Substitutions in a minibinder against biotin carboxyl carrier protein

The starting design is a 63-residue minibinder with a short strand and two helices, set against the biotin carboxyl carrier protein of acetyl-CoA carboxylase. All structures and effects here are computed rather than measured, with each effect drawn from a comparison of predicted interfaces.

Target sequence: MDIKLIKQVVDLMKRSELSEFEFEEEGFKLRLSRDNGDAPQIIQAPAPVAQPAAAQQPAAAAAPAEEAAKPAEEAGISVIKSPMVGTFYRAPSPDSPTFTDVGKKVGSESVVCIIEAMKVMNEIQAELSGTITEVLVENGEAVEYGQPLFKVKTA

Starting binder: GPYFYFKARPGMGDAMKAVIDEILASPDLSDRERRIFTALRERVKREIYRERMREYMRRRAHQ

The predicted pose of the binder on its target:
């Protein structure tokens, strides 16, 4: 019997608000239950980052910004870019197959990856049709706003 | 290897992982404790990803 282990599990349950925990290995089973009608609820939602100061350059890059509407129709290579800062994931979990890979066809509604920002997973749709020719970012890698993620040969 | 079962409120997976990381950082951790909490951390990481993907699938279903 390891009292230190039990204390560590109890602390985990308290801090994580677990109601039930069970651990079993050869010849040993630990089961703890917590009946809590009064677990403290943290009402302090993270404040949204409502920063009105967008750091985008309005003049130089934005003057012919309508160009973005034109490249989607070219029969060539298009790039899927990240719409936000976050962590790039190619799969819904570490043990799951990826959403897409080199050589796979995607449609405009196809999800190609997830960007996790502030603990919210954001699906990234291709928004174009074509075949993935290159994956530019590794699973679990940090990405920046506008960073290229995939190269796609458009249909 | 060890088997784990737990019931947590949605969204508590990150808190669990943080506590487990603190436990694993302790210099007084025995080999058994290290093995147990390392395995538990991997189990919790899978739960975090699954919870996030359930949320993702819900959004795609166009509620």
């Amino acid at each position: 019997m390891d009292i230190k282990l039990i204390k560590q599990v109890v602390d985990l349950m308290k801090r994580s608000e677990l109601s039930e925990f069970e651990f079993e290995e050869e010849g040993f089973k630990l089961r703890l239950s917590r009946d809590n009608g009064d677990a403290p609820q943290i009402i302090q939602a993270p404040a949204p980052v409502a920063q009105p100061a967008a750091a985008q350059q309005p003049a130089a890059a934005a003057a012919p910004a309508e160009e973005a509407a034109k490249p989607a129709e070219e029969a060539g290579i298009s790039v899927i870019k990240s719409p936000m800062v976050g962590t790039f994931y190619r799969a819904p979990s570490p043990d799951s197959p990826t959403f897409t890979d080199v050589g796979k066809k995607v449609g405009s509604e196809s999800v190609v990856c997830i960007i996790e920002a502030m603990k919210v997973m954001n699906e990234i749709q291709a928004e174009l049709s074509g075949t993935i020719t290159e994956v530019l970012v590794e699973n679990g890698e940090a990405v920046e706003y506008g960073q290229p993620l995939f190269k796609v040969k458009t249909a | 290897g060890p088997y784990f079962y737990f019931k947590a409120r949605p969204g508590m997976g990150d808190a669990m992982k943080a506590v487990i990381d603190e436990i694993l950082a302790s210099p007084d951790l025995s080999d058994r404790e290290r093995r147990i909490f390392t395995a538990l951390r991997e189990r919790v990481k899978r739960e975090i990803y699954r919870e996030r993907m359930r949320e993702y699938m819900r959004r795609r279903a166009h509620q």

The binder's strand pairs with a target strand through backbone hydrogen bonds. Binder Phe4, Phe6, Met16, Val19, Ile36 and Phe37 help cover a hydrophobic surface formed by target Leu5, Leu12, Leu18, Phe21 and Phe23. On the second helix, binder Arg32 and Arg35 form salt bridges with target Glu25, while binder Tyr49 reaches a separate patch around target Pro94. Each mutant is made from and compared with the best design so far, called the template.

Arg9Lys/Arg46Ala scores about level with the template and is not kept. In a binder loop, Lys9 forms a salt bridge with target Glu17, which the arginine only brushes, and Ala46 grazes target Pro94. A new salt bridge need not bring a net gain, perhaps because water already satisfies exposed charges.

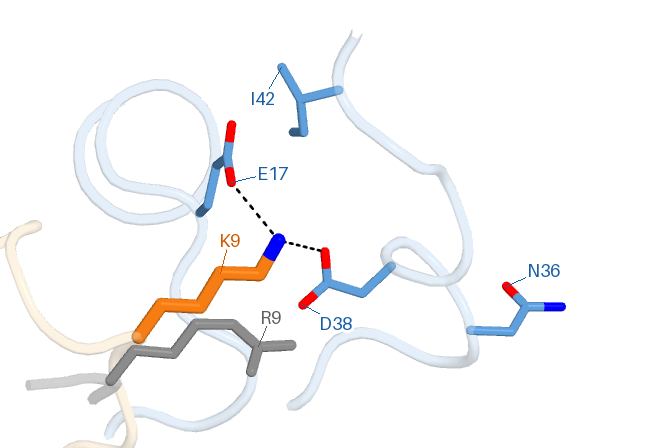
Arg9Lys is shown with the old side chain in gray, the new one in orange, and target Glu17, Asn36, Asp38 and Ile42 in blue. Dashes in these pictures mark polar contacts in a single prediction; the text follows the consensus of the predictions, so the two can differ.

Arg9Lys/Ile23Thr leaves predicted binding essentially unchanged, so the template stays. Lys9 again pairs with target Glu17. On the first helix, the smaller Thr23 gives up most of isoleucine's contact with target Gln8. These effects may cancel, or both may be minor.

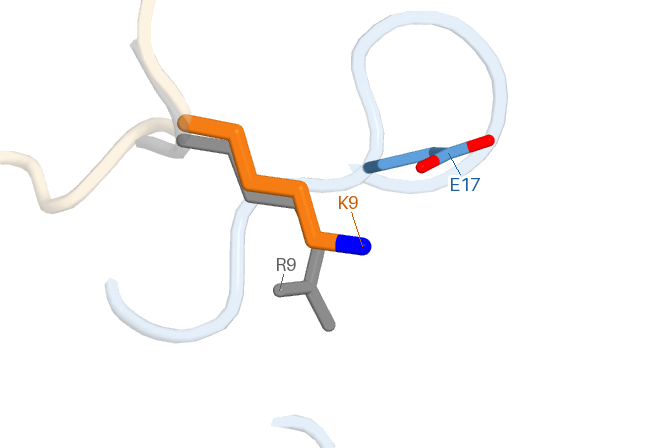
Arg9Lys appears beside target Glu17, with the old binder laid onto the new pose.

Met12Asn/Ile23Leu is predicted to make little difference and is set aside. On the first helix, Asn12 replaces methionine's packing against target Ser16 and Glu17 with hydrogen bonds to their backbone, apparently a fair exchange. Leu23 rests against target Gln8 as isoleucine does.

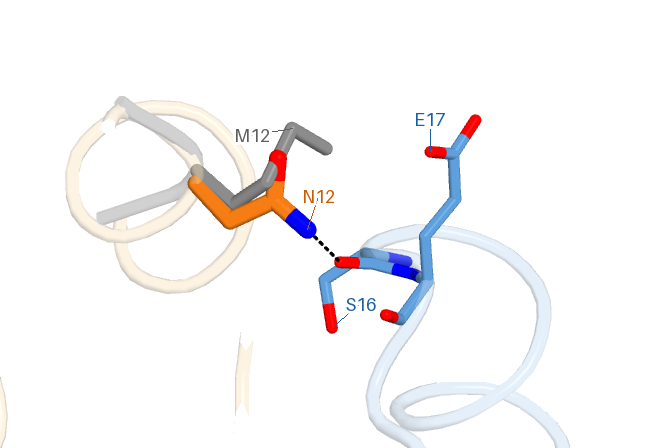
Met12Asn appears with target Ser16 and Glu17, with the old binder laid onto the new pose.

Phe6Asp/Phe37Leu/Arg52Tyr is predicted to impair binding and is dropped. The mutant cannot be placed reliably on the target, so only the old contacts offer clues. Binder Phe6 covers target Leu18 and Phe21, binder Phe37 meets target Leu5 and Gln8, and Arg52 has no stable partner. Putting a charge against hydrophobic residues is a plausible cause, though the substitutions are not separated.

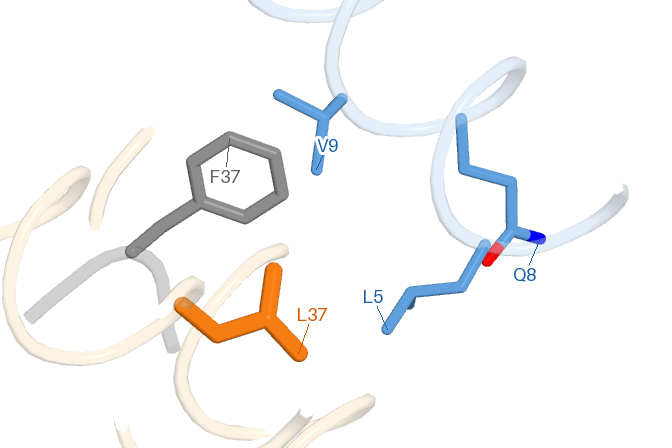
Phe37Leu is shown with target Leu5, Gln8 and Val9.

Ala15Val/Tyr49Trp is predicted to improve binding and becomes the template. Binder position 15 only skims target Arg15 and Ser16 with either side chain. Trp49 keeps tyrosine's contacts with target Tyr89, Ser93 and Pro94 and extends to Ala91 and Asn139, suggesting that the broader ring covers this patch more fully. Nearby, binder Lys45 and Arg50 gain salt bridges with target Glu141 and Asp95, respectively. The credit belongs to the pair of substitutions.

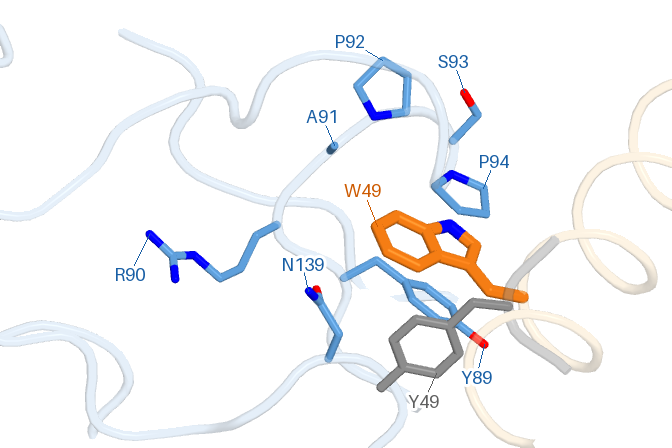
Tyr49Trp is shown with target Tyr89 through Pro94 and Asn139.

Arg46His/Met53Phe scores above the template, and both substitutions carry forward. On the second helix, His46 settles against target Pro94, which the arginine hardly reaches. Phe53 trades methionine's contacts with target Pro92 and Met121 for Ser93 and Pro94. Flat rings often stack well on proline, which may explain the gain.

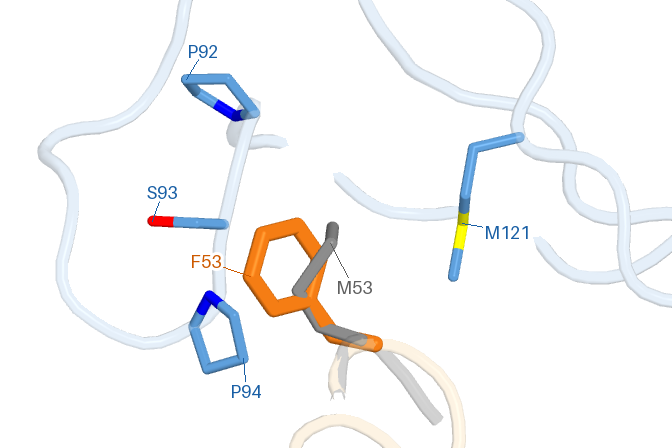
Met53Phe is shown with target Pro92, Ser93, Pro94 and Met121.

Phe4Val/Arg32Phe is predicted to diminish binding sharply and is discarded. No dependable binding arrangement emerges. In the template, binder Phe4 lies across target Phe21 and Phe23, and binder Arg32 pairs with target Asp2 and Glu25. Valine offers less hydrophobic surface and phenylalanine cannot form salt bridges, so either could contribute.

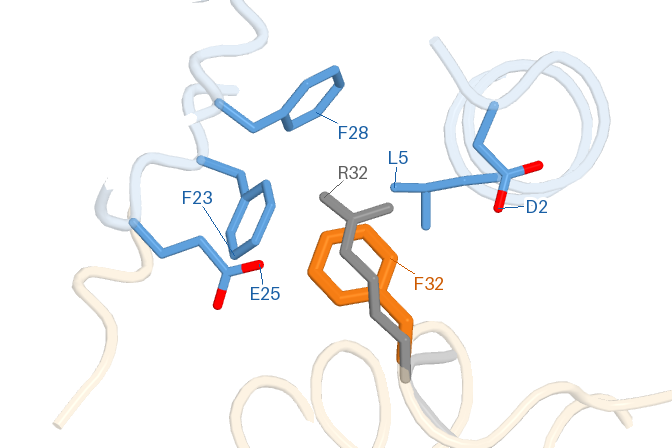
Arg32Phe is shown with target Asp2, Leu5, Phe23, Glu25 and Phe28, with the mutant laid onto the earlier pose.

Arg35His/Phe53His scores below the template, which stays. His35 holds target Glu25 by a hydrogen bond in place of a salt bridge. His53 packs against target Pro92 and Ser93 and hydrogen-bonds to the Pro92 backbone, but lacks phenylalanine's contact with Pro94. Histidine, compact and mostly neutral, may be a weaker partner at either site.

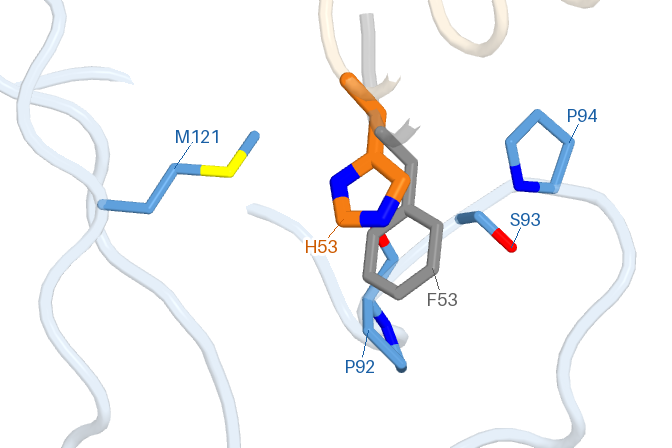
Phe53His is shown with target Pro92, Ser93, Pro94 and Met121.

Lys17Tyr/Arg35Ile scores far below the template and is not kept. Binder Lys17, on the first helix, only grazes target Glu141, and tyrosine finds no lasting partner. Ile35 loses the salt bridge to target Glu25 with nothing in return. Bridges from binder Arg32 to target Asp2 and binder Lys45 to target Glu138 also vanish, so lost charge pairing is a likely cost.

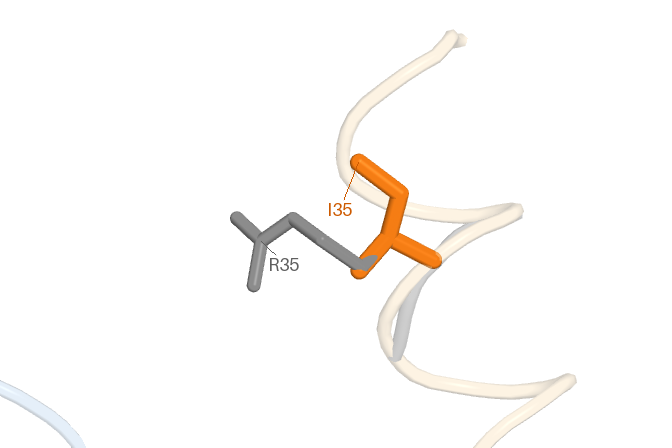
Arg35Ile is shown with the old binder laid onto the new pose and no target residue close enough to draw.

Met12Leu/Glu55Asp/Arg59Ala is predicted to impair binding greatly, leaving the template in place. Binder Leu12 keeps contact with target Glu17 but loses Ser16. Near the end of the second helix, Glu55 forms a salt bridge with target Lys119 and Arg59 leans against it, whereas neither shorter replacement holds on. Side-chain reach may matter here.

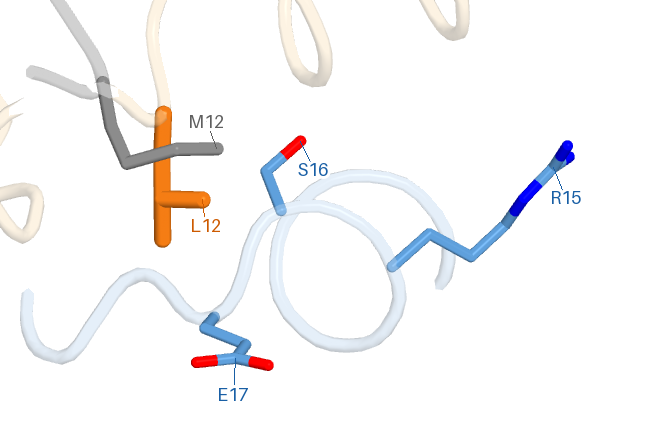
Met12Leu is shown with target Arg15, Ser16 and Glu17.

With Arg35Lys/Arg52Met, predicted binding diminishes steeply, and the template stands. Lys35 keeps the positive charge yet fails to hold target Glu25. Binder Arg52, which in this template hydrogen-bonds to target Thr87 and Tyr89 and pairs with Glu116, gives way to a methionine resting on target Lys119. Both sites may depend on arginine's long reach and forked, hydrogen-bonding tip.

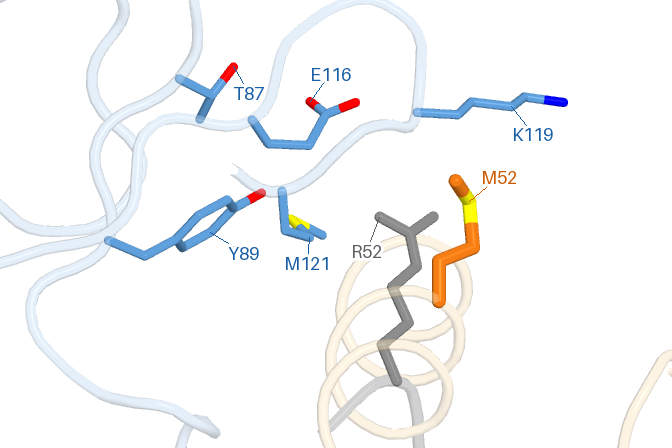
Arg52Met is shown with target Thr87, Tyr89, Glu116, Lys119 and Met121.

Ala8Gly/Tyr56Trp is predicted to diminish binding and is left behind. Binder loop position 8 touches the target only lightly either way, but its neighbours shift: binder Lys7 gains hydrogen bonds with target Ser19, while binder Phe6 loses target Leu18. Trp56 keeps tyrosine's contact with target Met121 but not Val120. A looser loop or an ill-fitting ring could be responsible.

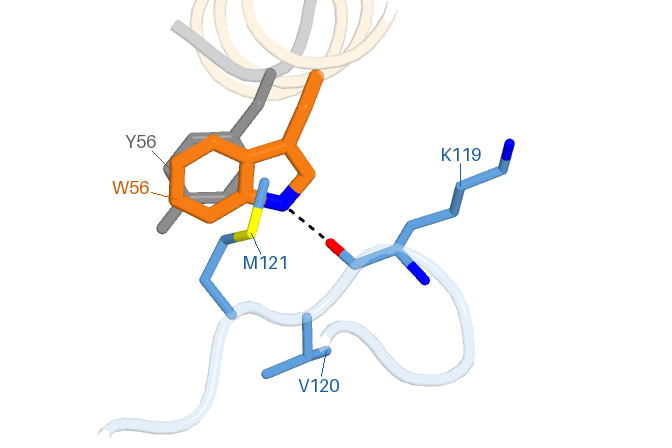
Tyr56Trp is shown with target Lys119, Val120 and Met121.

Val19His/Arg32Tyr scores far below the template and is dropped. On the first helix, His19 keeps valine's contacts with target Leu12 and Arg15 and adds Asp11, but sets a larger, polar ring against the leucine. Tyr32 exchanges salt bridges with target Asp2 and Glu25 for packing and a hydrogen bond with Glu25. This mutant alone cannot show which change is costly.

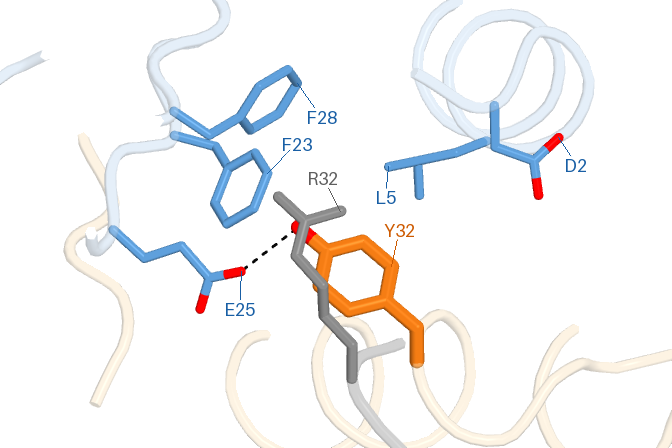
Arg32Tyr is shown with target Asp2, Leu5, Phe23, Glu25 and Phe28.

Arg54Glu is predicted to boost binding and joins the template. Neither side chain at this second-helix position makes a lasting target contact, and binder Tyr3 even loses its packing against target Glu22. The gain belongs to this single substitution, but the contacts do not explain it.

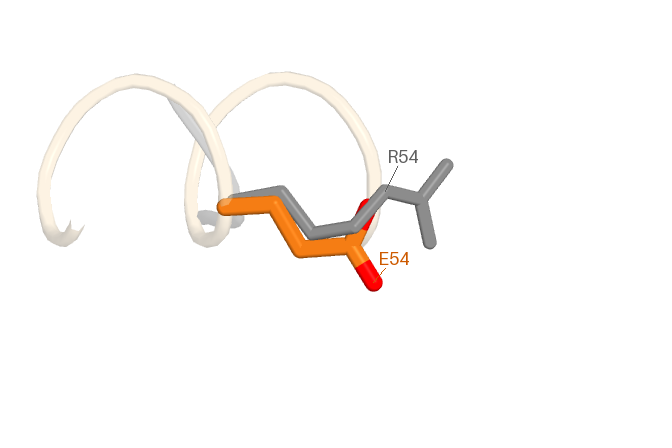
Arg54Glu is shown with no target residue close enough to draw.

Asp31Ala has no appreciable effect on predicted binding and is not adopted. Neither residue at this second-helix position engages the target, which fits the outcome.

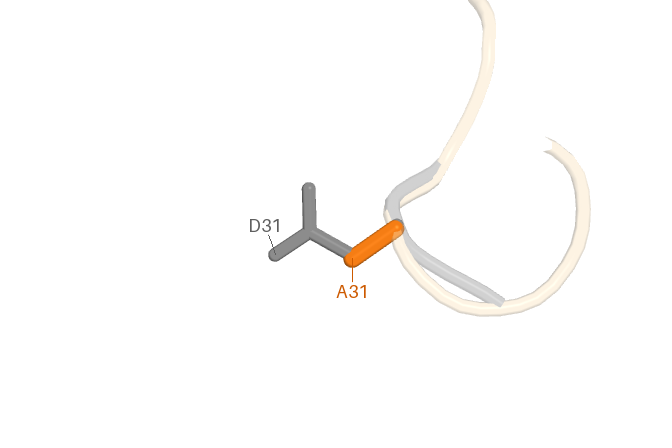
Asp31Ala is shown with no target residue within drawing range.

Tyr3Leu/Phe6Lys/Met12Phe is predicted to impair binding severely, and the template is retained. The mutant's placement is too uncertain to read. In the template, binder Tyr3 lies against target Glu24 and pairs with its backbone, Phe6 covers target Leu18 and Phe21, and Met12 meets target Ser16 and Glu17. Both mutants with a charge at position 6 thus fare poorly, suggesting a need for a hydrophobic residue, though each carries other substitutions.

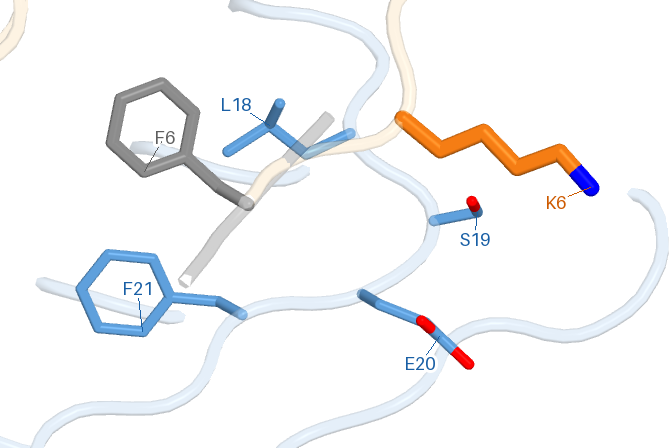
Phe6Lys is shown with target Leu18, Ser19, Glu20 and Phe21, with the mutant laid onto the earlier pose.

Gly1Ser/Arg32Tyr/Glu47Ala scores above the template and replaces it. Binder positions 1 and 47 have no stable target contact before or after. Tyr32 again swaps arginine's salt bridge with target Glu25 for a hydrogen bond and packing. Tyrosine is evidently acceptable here, which points to Val19His as the likelier cause of the earlier drop, although the templates differ and the source of this gain is not isolated.

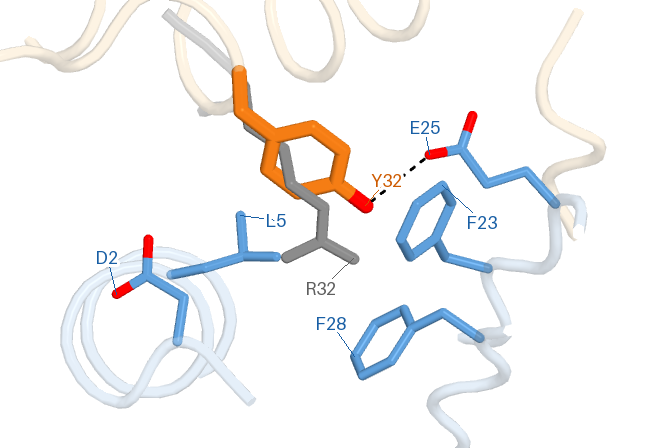
Arg32Tyr appears among target Asp2, Leu5, Phe23, Glu25 and Phe28.

Phe4Ile/Arg9Gln is predicted to diminish binding and is not kept. Ile4 retains target Phe23 but loses Phe21, which also slips away from binder Phe6. Gln9 merely brushes target Glu17, with which Arg9 now forms a salt bridge. Together with the valine mutant, this suggests that position 4 needs a ring to span both target phenylalanines, though the lost charge may also count.

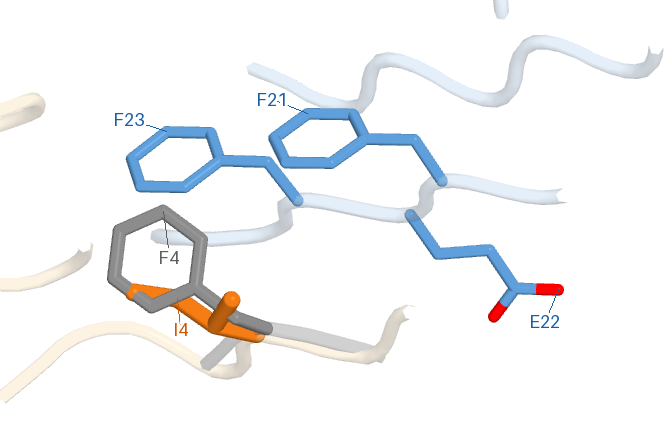
Phe4Ile is shown with target Phe21, Glu22 and Phe23.

The best design overall carries Gly1Ser/Ala15Val/Arg32Tyr/Arg46His/Glu47Ala/Tyr49Trp/Met53Phe/Arg54Glu. It scores far above the start, and its interface is predicted with confidence.

Final binder: SPYFYFKARPGMGDVMKAVIDEILASPDLSDYERRIFTALRERVKHAIWRERFEEYMRRRAHQ

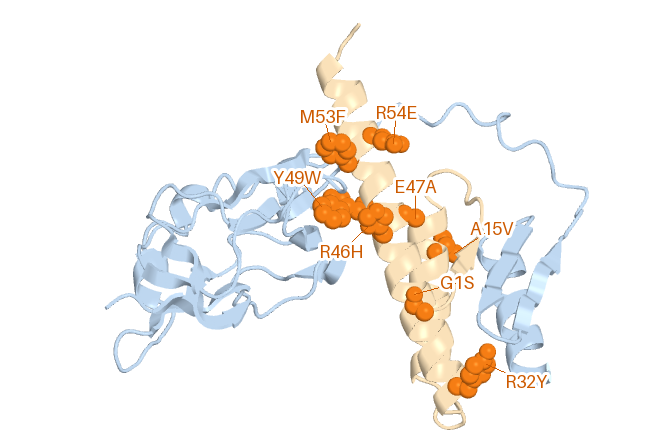
The final complex is shown with the target in pale blue, the binder in pale orange and the side chains that differ from the start as orange spheres.

Against this target, the predictions favor a binder that pairs with the target strand and covers two patches. On the leucine- and phenylalanine-rich patch, they favor phenylalanine at binder positions 4, 6 and 37, supported by nonpolar Met16, Val19, Ile20, Ile36 and Leu40. On the patch around target Pro94, they favor broad aromatic rings, with tryptophan at binder position 49 and phenylalanine at 53.

Around these patches, the modelled interface pairs long basic side chains with acids: binder Arg35 with target Glu25, Lys45 with target Glu138 and Glu141, Arg50 with target Asp95, and Arg52 with target Glu116. Binder position 32 accepts tyrosine, and glutamate is favored over arginine at 54 without a direct contact. Since most substitutions come in groups, the warnings are inferences, but the predictions argue against a charge at binder position 6, smaller branched residues at 4, histidine at 19, shorter side chains at 55 and 59, and replacing arginine at 35 or 52.